# A helical minibinder against a YCII-related domain

The starting design is a 63-residue minibinder that lays two helices against its target, a YCII-related domain-containing protein from Thiotrichales.

Target sequence: MQIHIIDIHYLATQEEIAKVRPLHRDFLDIGYNKGIFIASGPKTSNTGGIIIARGDIQEIKEFIKDDPFHTNKVAEYHFTSFDAVKHIPELANS

Starting design: PPPMSEEQLLERNLRRARRFLRDPRRDRRGGDAARFRRAARAVRRYLIFLRRNLRRVRRPQAP

The two are predicted to dock like this:
């Protein structure tokens, strides 16, 4: 099963990020509703966030282009994918 | 509670994005006016995405 780590690095001030963050979180809800997002949240360093996703990486990259953080150019995104050879059963049952 | 349908989610998101555009603080001074205008333009792009998807989910199925 392919799992994708989407590493978000902030490129803007905390003030600008905070204004857009509610819309970003609303956008993430669309990803959860589609069944492609598993988990997300801010990094403990407060320098960005992480999204854990599953499914086709090219479809996920296209979807991410509509994230308010992406369209506002206030964050950059780095993708790392891995084959989850071990995983909890719940990840396979969606 | 039952999960929101895709349509309900898009409608909620559209309402919240429109509220962002009506925020009077987006014109505030302090060297950030250009950033707020860029944010407003970017939210308009997000609105286009939301409206496009809302039309898709509301469209009667064609043969």
């Amino acid at each position: 099963m392919q799992i994708h780590i989407i590493d978000i690095h902030y490129l803007a001030t905390q003030e600008e990020i905070a204004k857009v963050r509610p819309l970003h979180r609303d956008f993430l809800d669309i990803g959860y509703n589609k069944g492609i997002f598993i988990a997300s949240g801010p990094k403990t360093s407060n320098t960005g966030g992480i999204i854990i996703a599953r499914g086709d990486i090219q479809e996920i990259k296209e979807f991410i282009k509509d994230d308010p953080f992406h369209t506002n150019k206030v964050a950059e995104y780095h993708f790392t994918s891995f084959d989850a050879v071990k995983h909890i059963p719940e990840l396979a049952n969606s | 509670p039952p999960p929101m349908s895709e349509e309900q989610l898009l409608e909620r998101n559209l309402r919240r994005a429109r509220r962002f555009l009506r925020d009077p603080r987006r014109d505030r001074r302090g060297g950030d006016a250009a950033r707020f205008r860029r944010a407003a333009r970017a939210v308009r792009r997000y609105l286009i995405f939301l409206r496009r998807n809302l039309r898709r989910v509301r469209r009667p199925q064609a043969p």

On the binder's helix 1, L9 and L10 rest on target I30, with L9 also reaching D29 and N33. Binder R12, N13 and R16 gather around target D26, and binder F20 lies against target L23. Just before this helix, M4 makes a backbone hydrogen bond to target N33.

On the binder's helix 2, R35 pairs with target E16, A42 sits against target T71 and N72, and V43 meets target L23. The rings of binder Y46 and F49 both lean on target F27.

All structures and outcomes here are predictions, with no measured affinity behind them. Each mutant is made from the running best and compared with it, and every mutation is in the binder.

## The surface around target D26, F27 and T71

What does N13→D do in helix 1? Predicted affinity decreases sharply. Binder N13 lies against target D26 and hydrogen-bonds to its backbone, whereas the mutant has no reliably modelled pose. Aspartate is nearly the same shape as asparagine, but it lacks the amide that donates a hydrogen bond and brings a negative charge next to an acidic residue. Either difference could account for the loss.

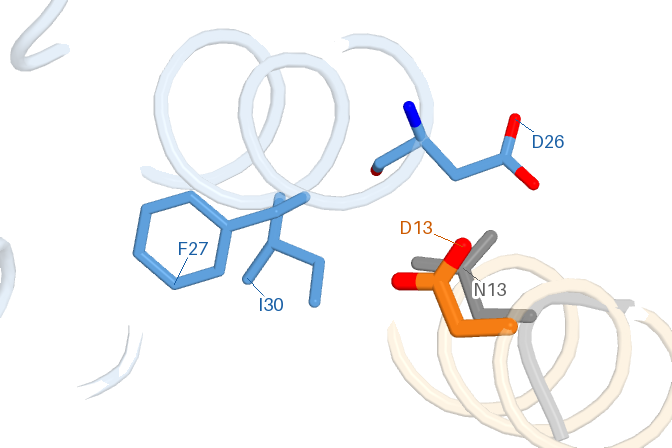
N13→D laid onto the earlier design's pose, with the old side chain in gray, the new one in orange and target D26, F27 and I30 in blue. Here and below, any dashes link polar atoms that lie close in one sampled model; the discussion ignores those that don't recur across predictions.

How does F49→M fare in helix 2? It is predicted to weaken binding. The phenylalanine touches target F27, I30, F63 and D66, and methionine keeps only D66. Binder Y46 also trades target F27 for L23, while binder R45 gains a hydrogen bond to the backbone of target T71. A flexible chain seems a poor substitute for an aromatic ring against F27.

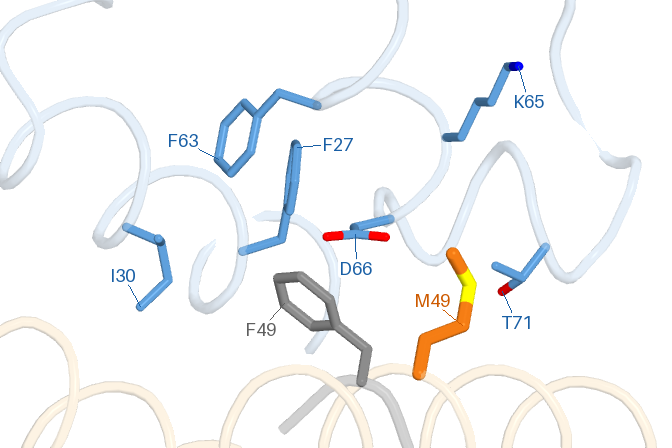
F49→M among target F27, I30, F63, K65, D66 and T71.

What follows from Y46→F? The mutant is expected to be a much weaker binder. Binder Y46 nestles against target F27 and P68, and without its hydroxyl the binder cannot be placed with confidence. The hydroxyl appears to matter, but the contacts do not explain why, since they show no hydrogen bond from it to the target.

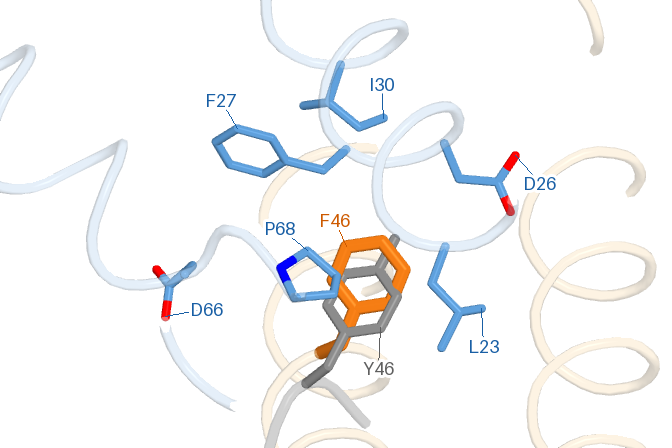
Y46→F with target L23, D26, F27, I30, D66 and P68.

What happens with A42→G? Predicted affinity increases greatly, and this mutant replaces the starting design as the running best. Alanine rests against target T71 and N72, while glycine makes a backbone hydrogen bond to T71. Removing the methyl group plausibly lets the main chain come close enough to form that bond. Glycine usually costs a helix some stability, but here the closer fit seems to outweigh the cost.

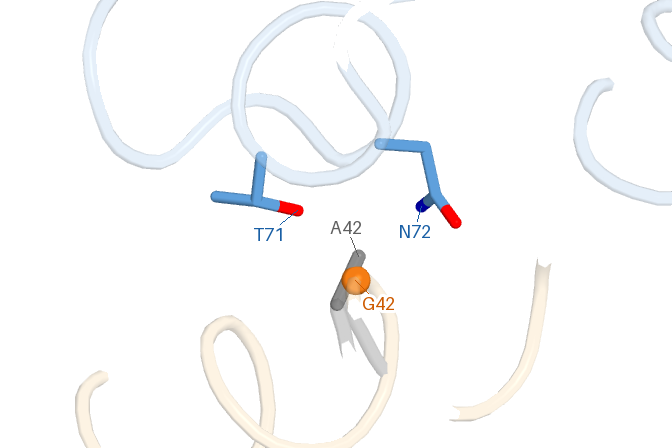
A42→G beside target T71 and N72.

## The neighbours of target I30

What is the effect of L9→D? It is predicted to be very harmful. In the running best, binder L9 lies along target D29 and N33. Aspartate gives up that packing and sets its negative charge close to D29. The pose shifts, and binder F20 loses a contact it had with target K19. Charge repulsion and the loss of a nonpolar side chain probably both contribute.

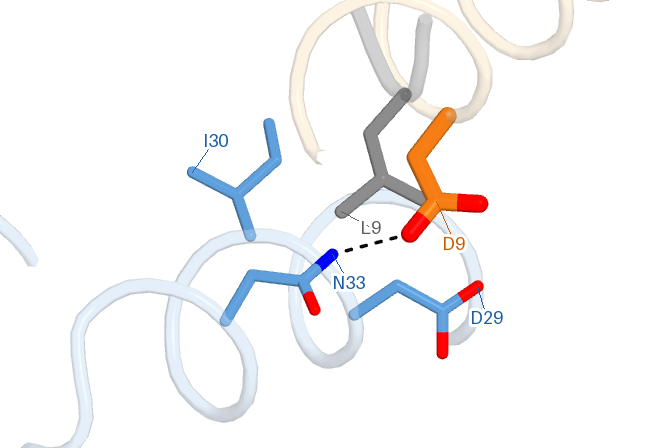
L9→D near target D29, I30 and N33.

How do L9→I, A39→Q and I48→A perform together? They are predicted to strengthen binding, and all three join G42 in the running best. Binder I9 keeps the contacts with target D29 and N33 and adds I30, which binder L10 now touches again. Position 39 goes from grazing target V20 and N72 to grazing E16, K19 and N72, and position 48 has no lasting contact before or after. Binder R35 also ends up near the like charge of target K19.

Better coverage of I30 is a reasonable explanation, but the mutations arrive together and none can take the credit alone.

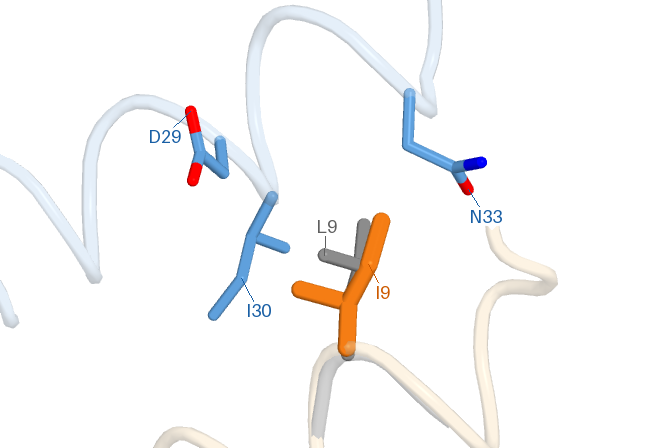
L9→I near target D29, I30 and N33.

What comes of combining R35→E, F49→Y and N53→E? Predicted affinity stays about level, so the running best is kept. Binder R35 lies on target E16 with the like charge of K19 nearby, while E35 forms a salt bridge to K19 but faces the like charge of E16. Binder Y49 holds target F27 and D66 and lets go of I30 and F63. Position 53, previously clear of the target, now brushes its K34, which also gains a salt bridge from binder E6. These changes may cancel, or each may matter little.

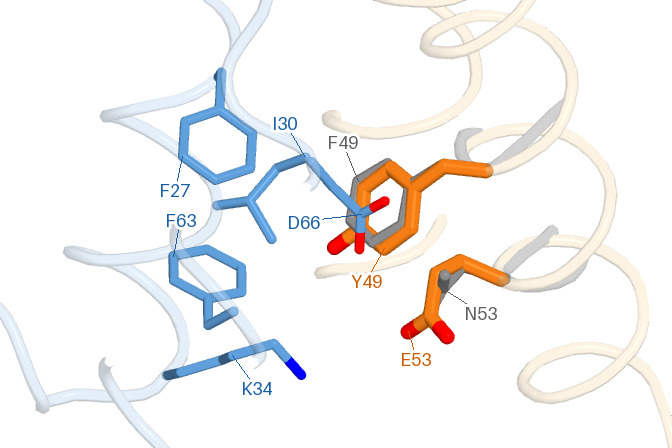
F49→Y and N53→E with target F27, I30, K34, F63 and D66.

## Along the target helix from K19 to N33

What does F20→W change? It is predicted to be harmless but no help, and is not carried forward. Tryptophan keeps the phenylalanine's contact with target L23 and adds a hydrogen bond to the backbone of target K19. A new hydrogen bond need not bring a net gain, perhaps because both partners must give up bonds to water to make it.

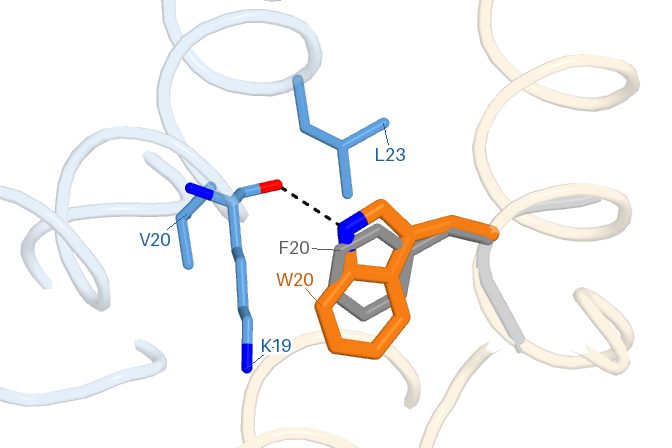
F20→W beside target K19, V20 and L23.

How does the design respond to V43→A? Predicted affinity decreases. Valine presses on target L23, whereas alanine only skims target N72. Binder Y46 picks up a contact with L23, which does not make up the difference. The likely cost is the loss of valine's branched bulk at this spot.

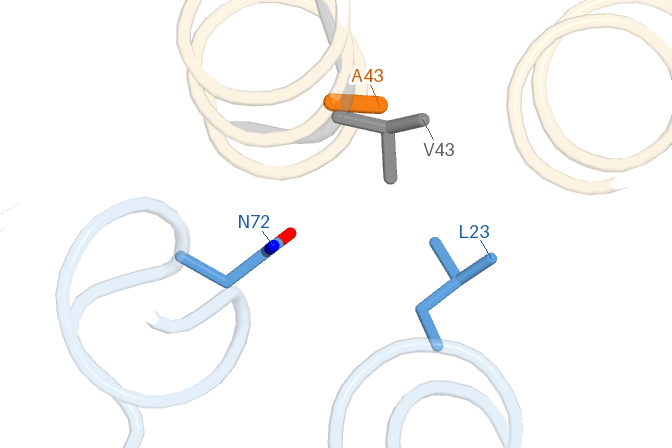
V43→A with target L23 and N72.

What about Y46→R? This mutation is predicted to weaken binding severely. The tyrosine sits against target F27 and P68, but with arginine no dependable pose emerges. Although the acidic target residues D26 and D66 are nearby, a long, charged side chain presumably cannot reproduce the fit of tyrosine against those two rings.

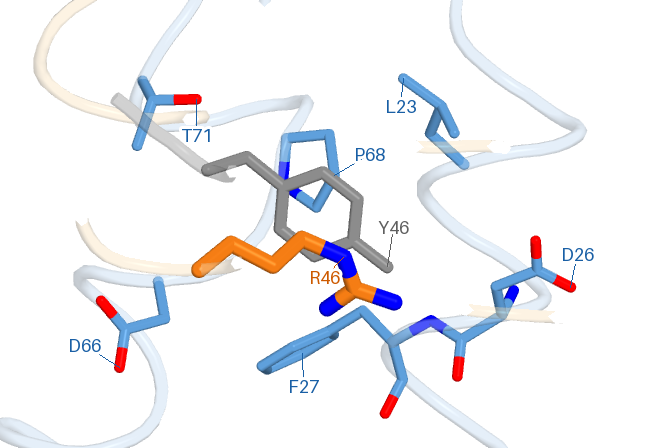
Y46→R among target L23, D26, F27, D66, P68 and T71.

Where do I9→R, L10→A and R35→K lead? The result is expected to be a far weaker binder. Binder R9 keeps target D29 but loses I30 and N33, and A10 no longer reaches I30. Binder K35 stays on target E16 without the close approach to K19, and binder Y46 gains a contact with target L23. Stripping helix 1's nonpolar contacts from I30 is the most plausible cause, though this mutant does not separate the three mutations.

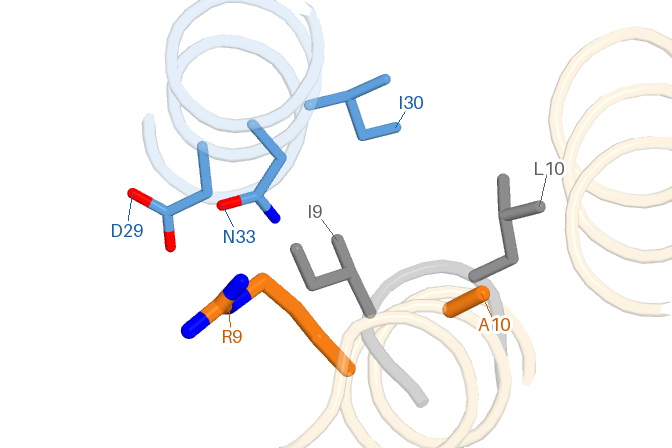
I9→R and L10→A with target D29, I30 and N33.

What is the joint effect of R12→A, F20→W and R35→K? The combination is predicted to be harmful. Binder R12 forms salt bridges with target D26 and D29, and alanine makes no stable contact in its place, although binder R16 now also lies against D26. Binder W20 again touches target L23 and bonds to the K19 backbone, while binder K35 keeps target E16 and avoids the charge of K19. Since F20→W alone is neutral and K35 preserves its packing, suspicion falls mainly on the lost salt bridges.

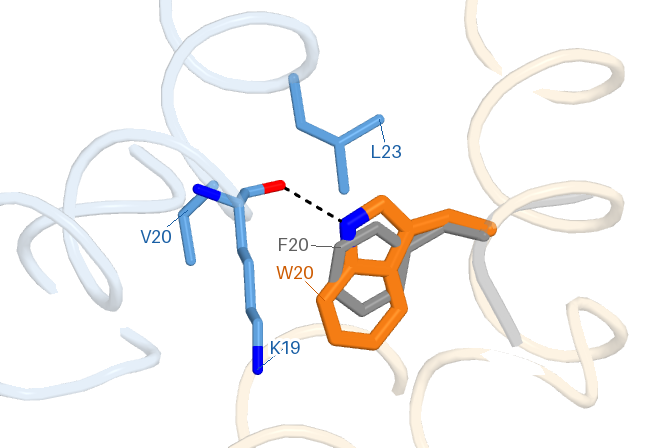
F20→W, one of this mutant's three mutations, beside target K19, V20 and L23.

## The contact face of helix 2

How does V43→T compare with the running best? Predicted affinity is essentially unchanged, and valine stays. Threonine makes only glancing contact with target L23 and N72, so valine's firmer contact with L23 is apparently dispensable. Threonine shares valine's size and branching, which alanine lacks, suggesting that shape counts for more here than a purely nonpolar surface.

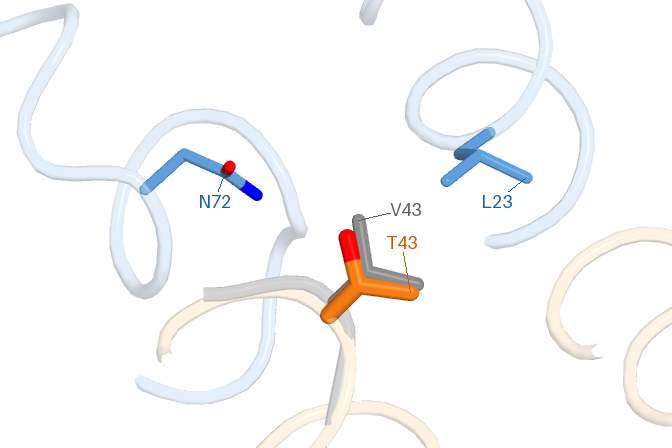
V43→T with target L23 and N72.

What results from Y46→G? Predicted affinity decreases steeply. Glycine removes the whole side chain that meets target F27 and P68, and the binder's placement becomes uncertain. It probably leaves a gap and may also loosen the helix. The contrast with position 42 shows how much the value of glycine depends on what it replaces.

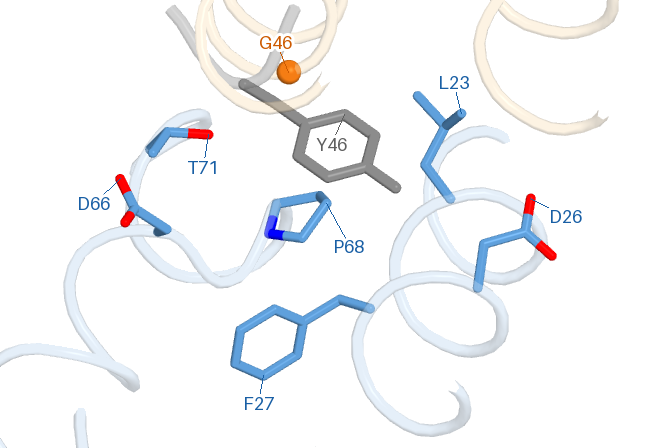
Y46→G with target L23, D26, F27, D66, P68 and T71.

What does F49→Y do on its own? The mutant is expected to bind about as well as the running best, and is not adopted. Tyrosine retains target F27 and D66 while losing I30 and F63. Methionine, tried in the starting design, loses F27 as well and is predicted to be harmful. Together these results suggest that an aromatic ring against F27 is the main requirement at position 49.

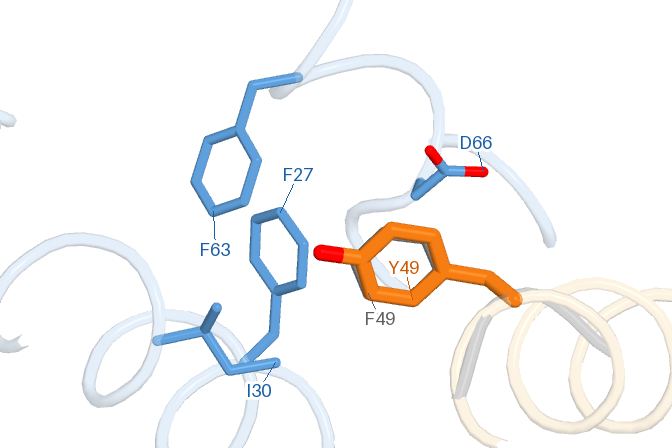
F49→Y among target F27, I30, F63 and D66.

How does Y46→A turn out? It is predicted to be highly harmful. With the ring that lies on target F27 and P68 cut back to a methyl group, there is again no trustworthy pose. Alanine suits helices well, so backbone flexibility is unlikely to be the common problem at this position. The target seems to need tyrosine itself.

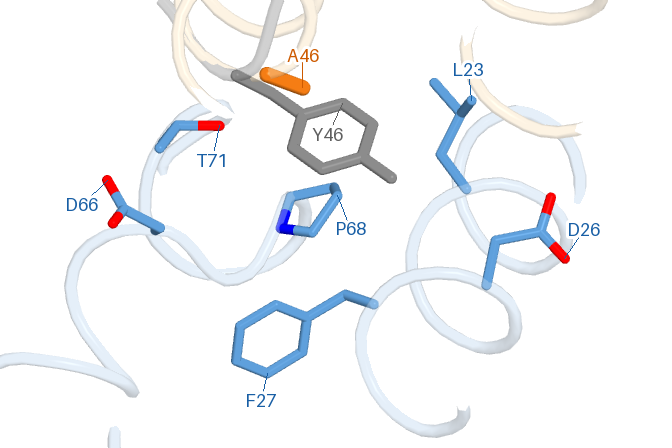
Y46→A with target L23, D26, F27, D66, P68 and T71.

What happens when R35→E is made alone? The charge reversal is predicted to be harmless, with no gain, so arginine remains. Both side chains lie against target E16. Glutamate turns the like-charge encounter with target K19 into a salt bridge, but creates a similar conflict with E16. With opposite charges side by side on the target, either choice probably meets both attraction and repulsion.

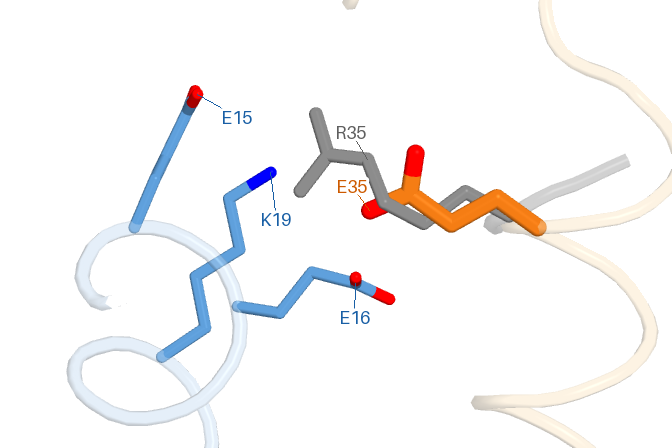
R35→E near target E15, E16 and K19.

What do F20→S, R35→E and Q39→L do as a set? Predicted affinity hardly moves, and the running best stands. Serine keeps only a faint touch on target L23, where phenylalanine makes solid contact. Binder E35 leaves target E16 for a salt bridge with K19. Position 39 stays marginal, brushing target V20 and N72 instead of E16, K19 and N72. The ring at position 20 looks dispensable, although compensation by the other mutations cannot be excluded.

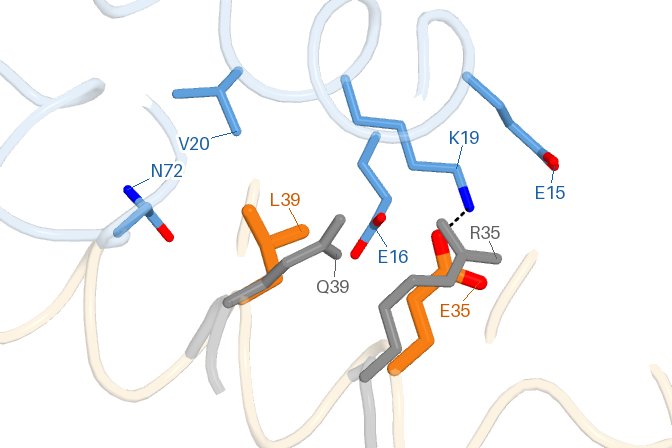
R35→E and Q39→L with target E15, E16, K19, V20 and N72.

## The whole interface

The best design overall carries A42→G together with L9→I, A39→Q and I48→A. It is expected to be a much stronger binder than the starting design, and its interface is modelled with confidence.

Final design: PPPMSEEQILERNLRRARRFLRDPRRDRRGGDAARFRRQARGVRRYLAFLRRNLRRVRRPQAP

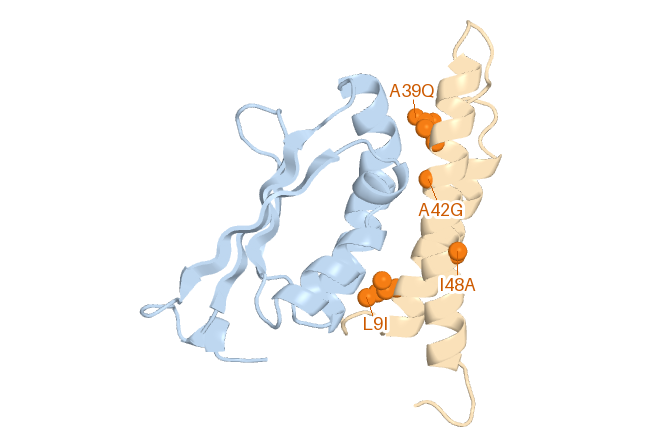
The final complex, with the target in pale blue, the binder in pale orange and the side chains that differ from the start as orange spheres.

On the binder's helix 2, the predictions favor tyrosine at 46 against target F27 and P68, where even phenylalanine is no substitute. They also favor an aromatic ring at 49, a small branched side chain such as valine or threonine at 43, and glycine at 42, whose backbone bonds to target T71.

On helix 1, they favor nonpolar side chains at 9 and 10 over target I30, with isoleucine and leucine in the best design. Arginine at 12 and asparagine at 13 suit the target's acidic patch of D26 and D29. Binder positions 20, 35 and 39 appear more tolerant, and the polar contacts added at 20 and 35 bring no predicted gain.

The changes to avoid, by these predictions, are acidic residues at binder positions 9 and 13, replacement of binder Y46, loss of the ring at 49 and a cut to alanine at 43. On the less direct evidence of combined mutations, a design should also keep target I30 covered and preserve the salt bridges of binder R12.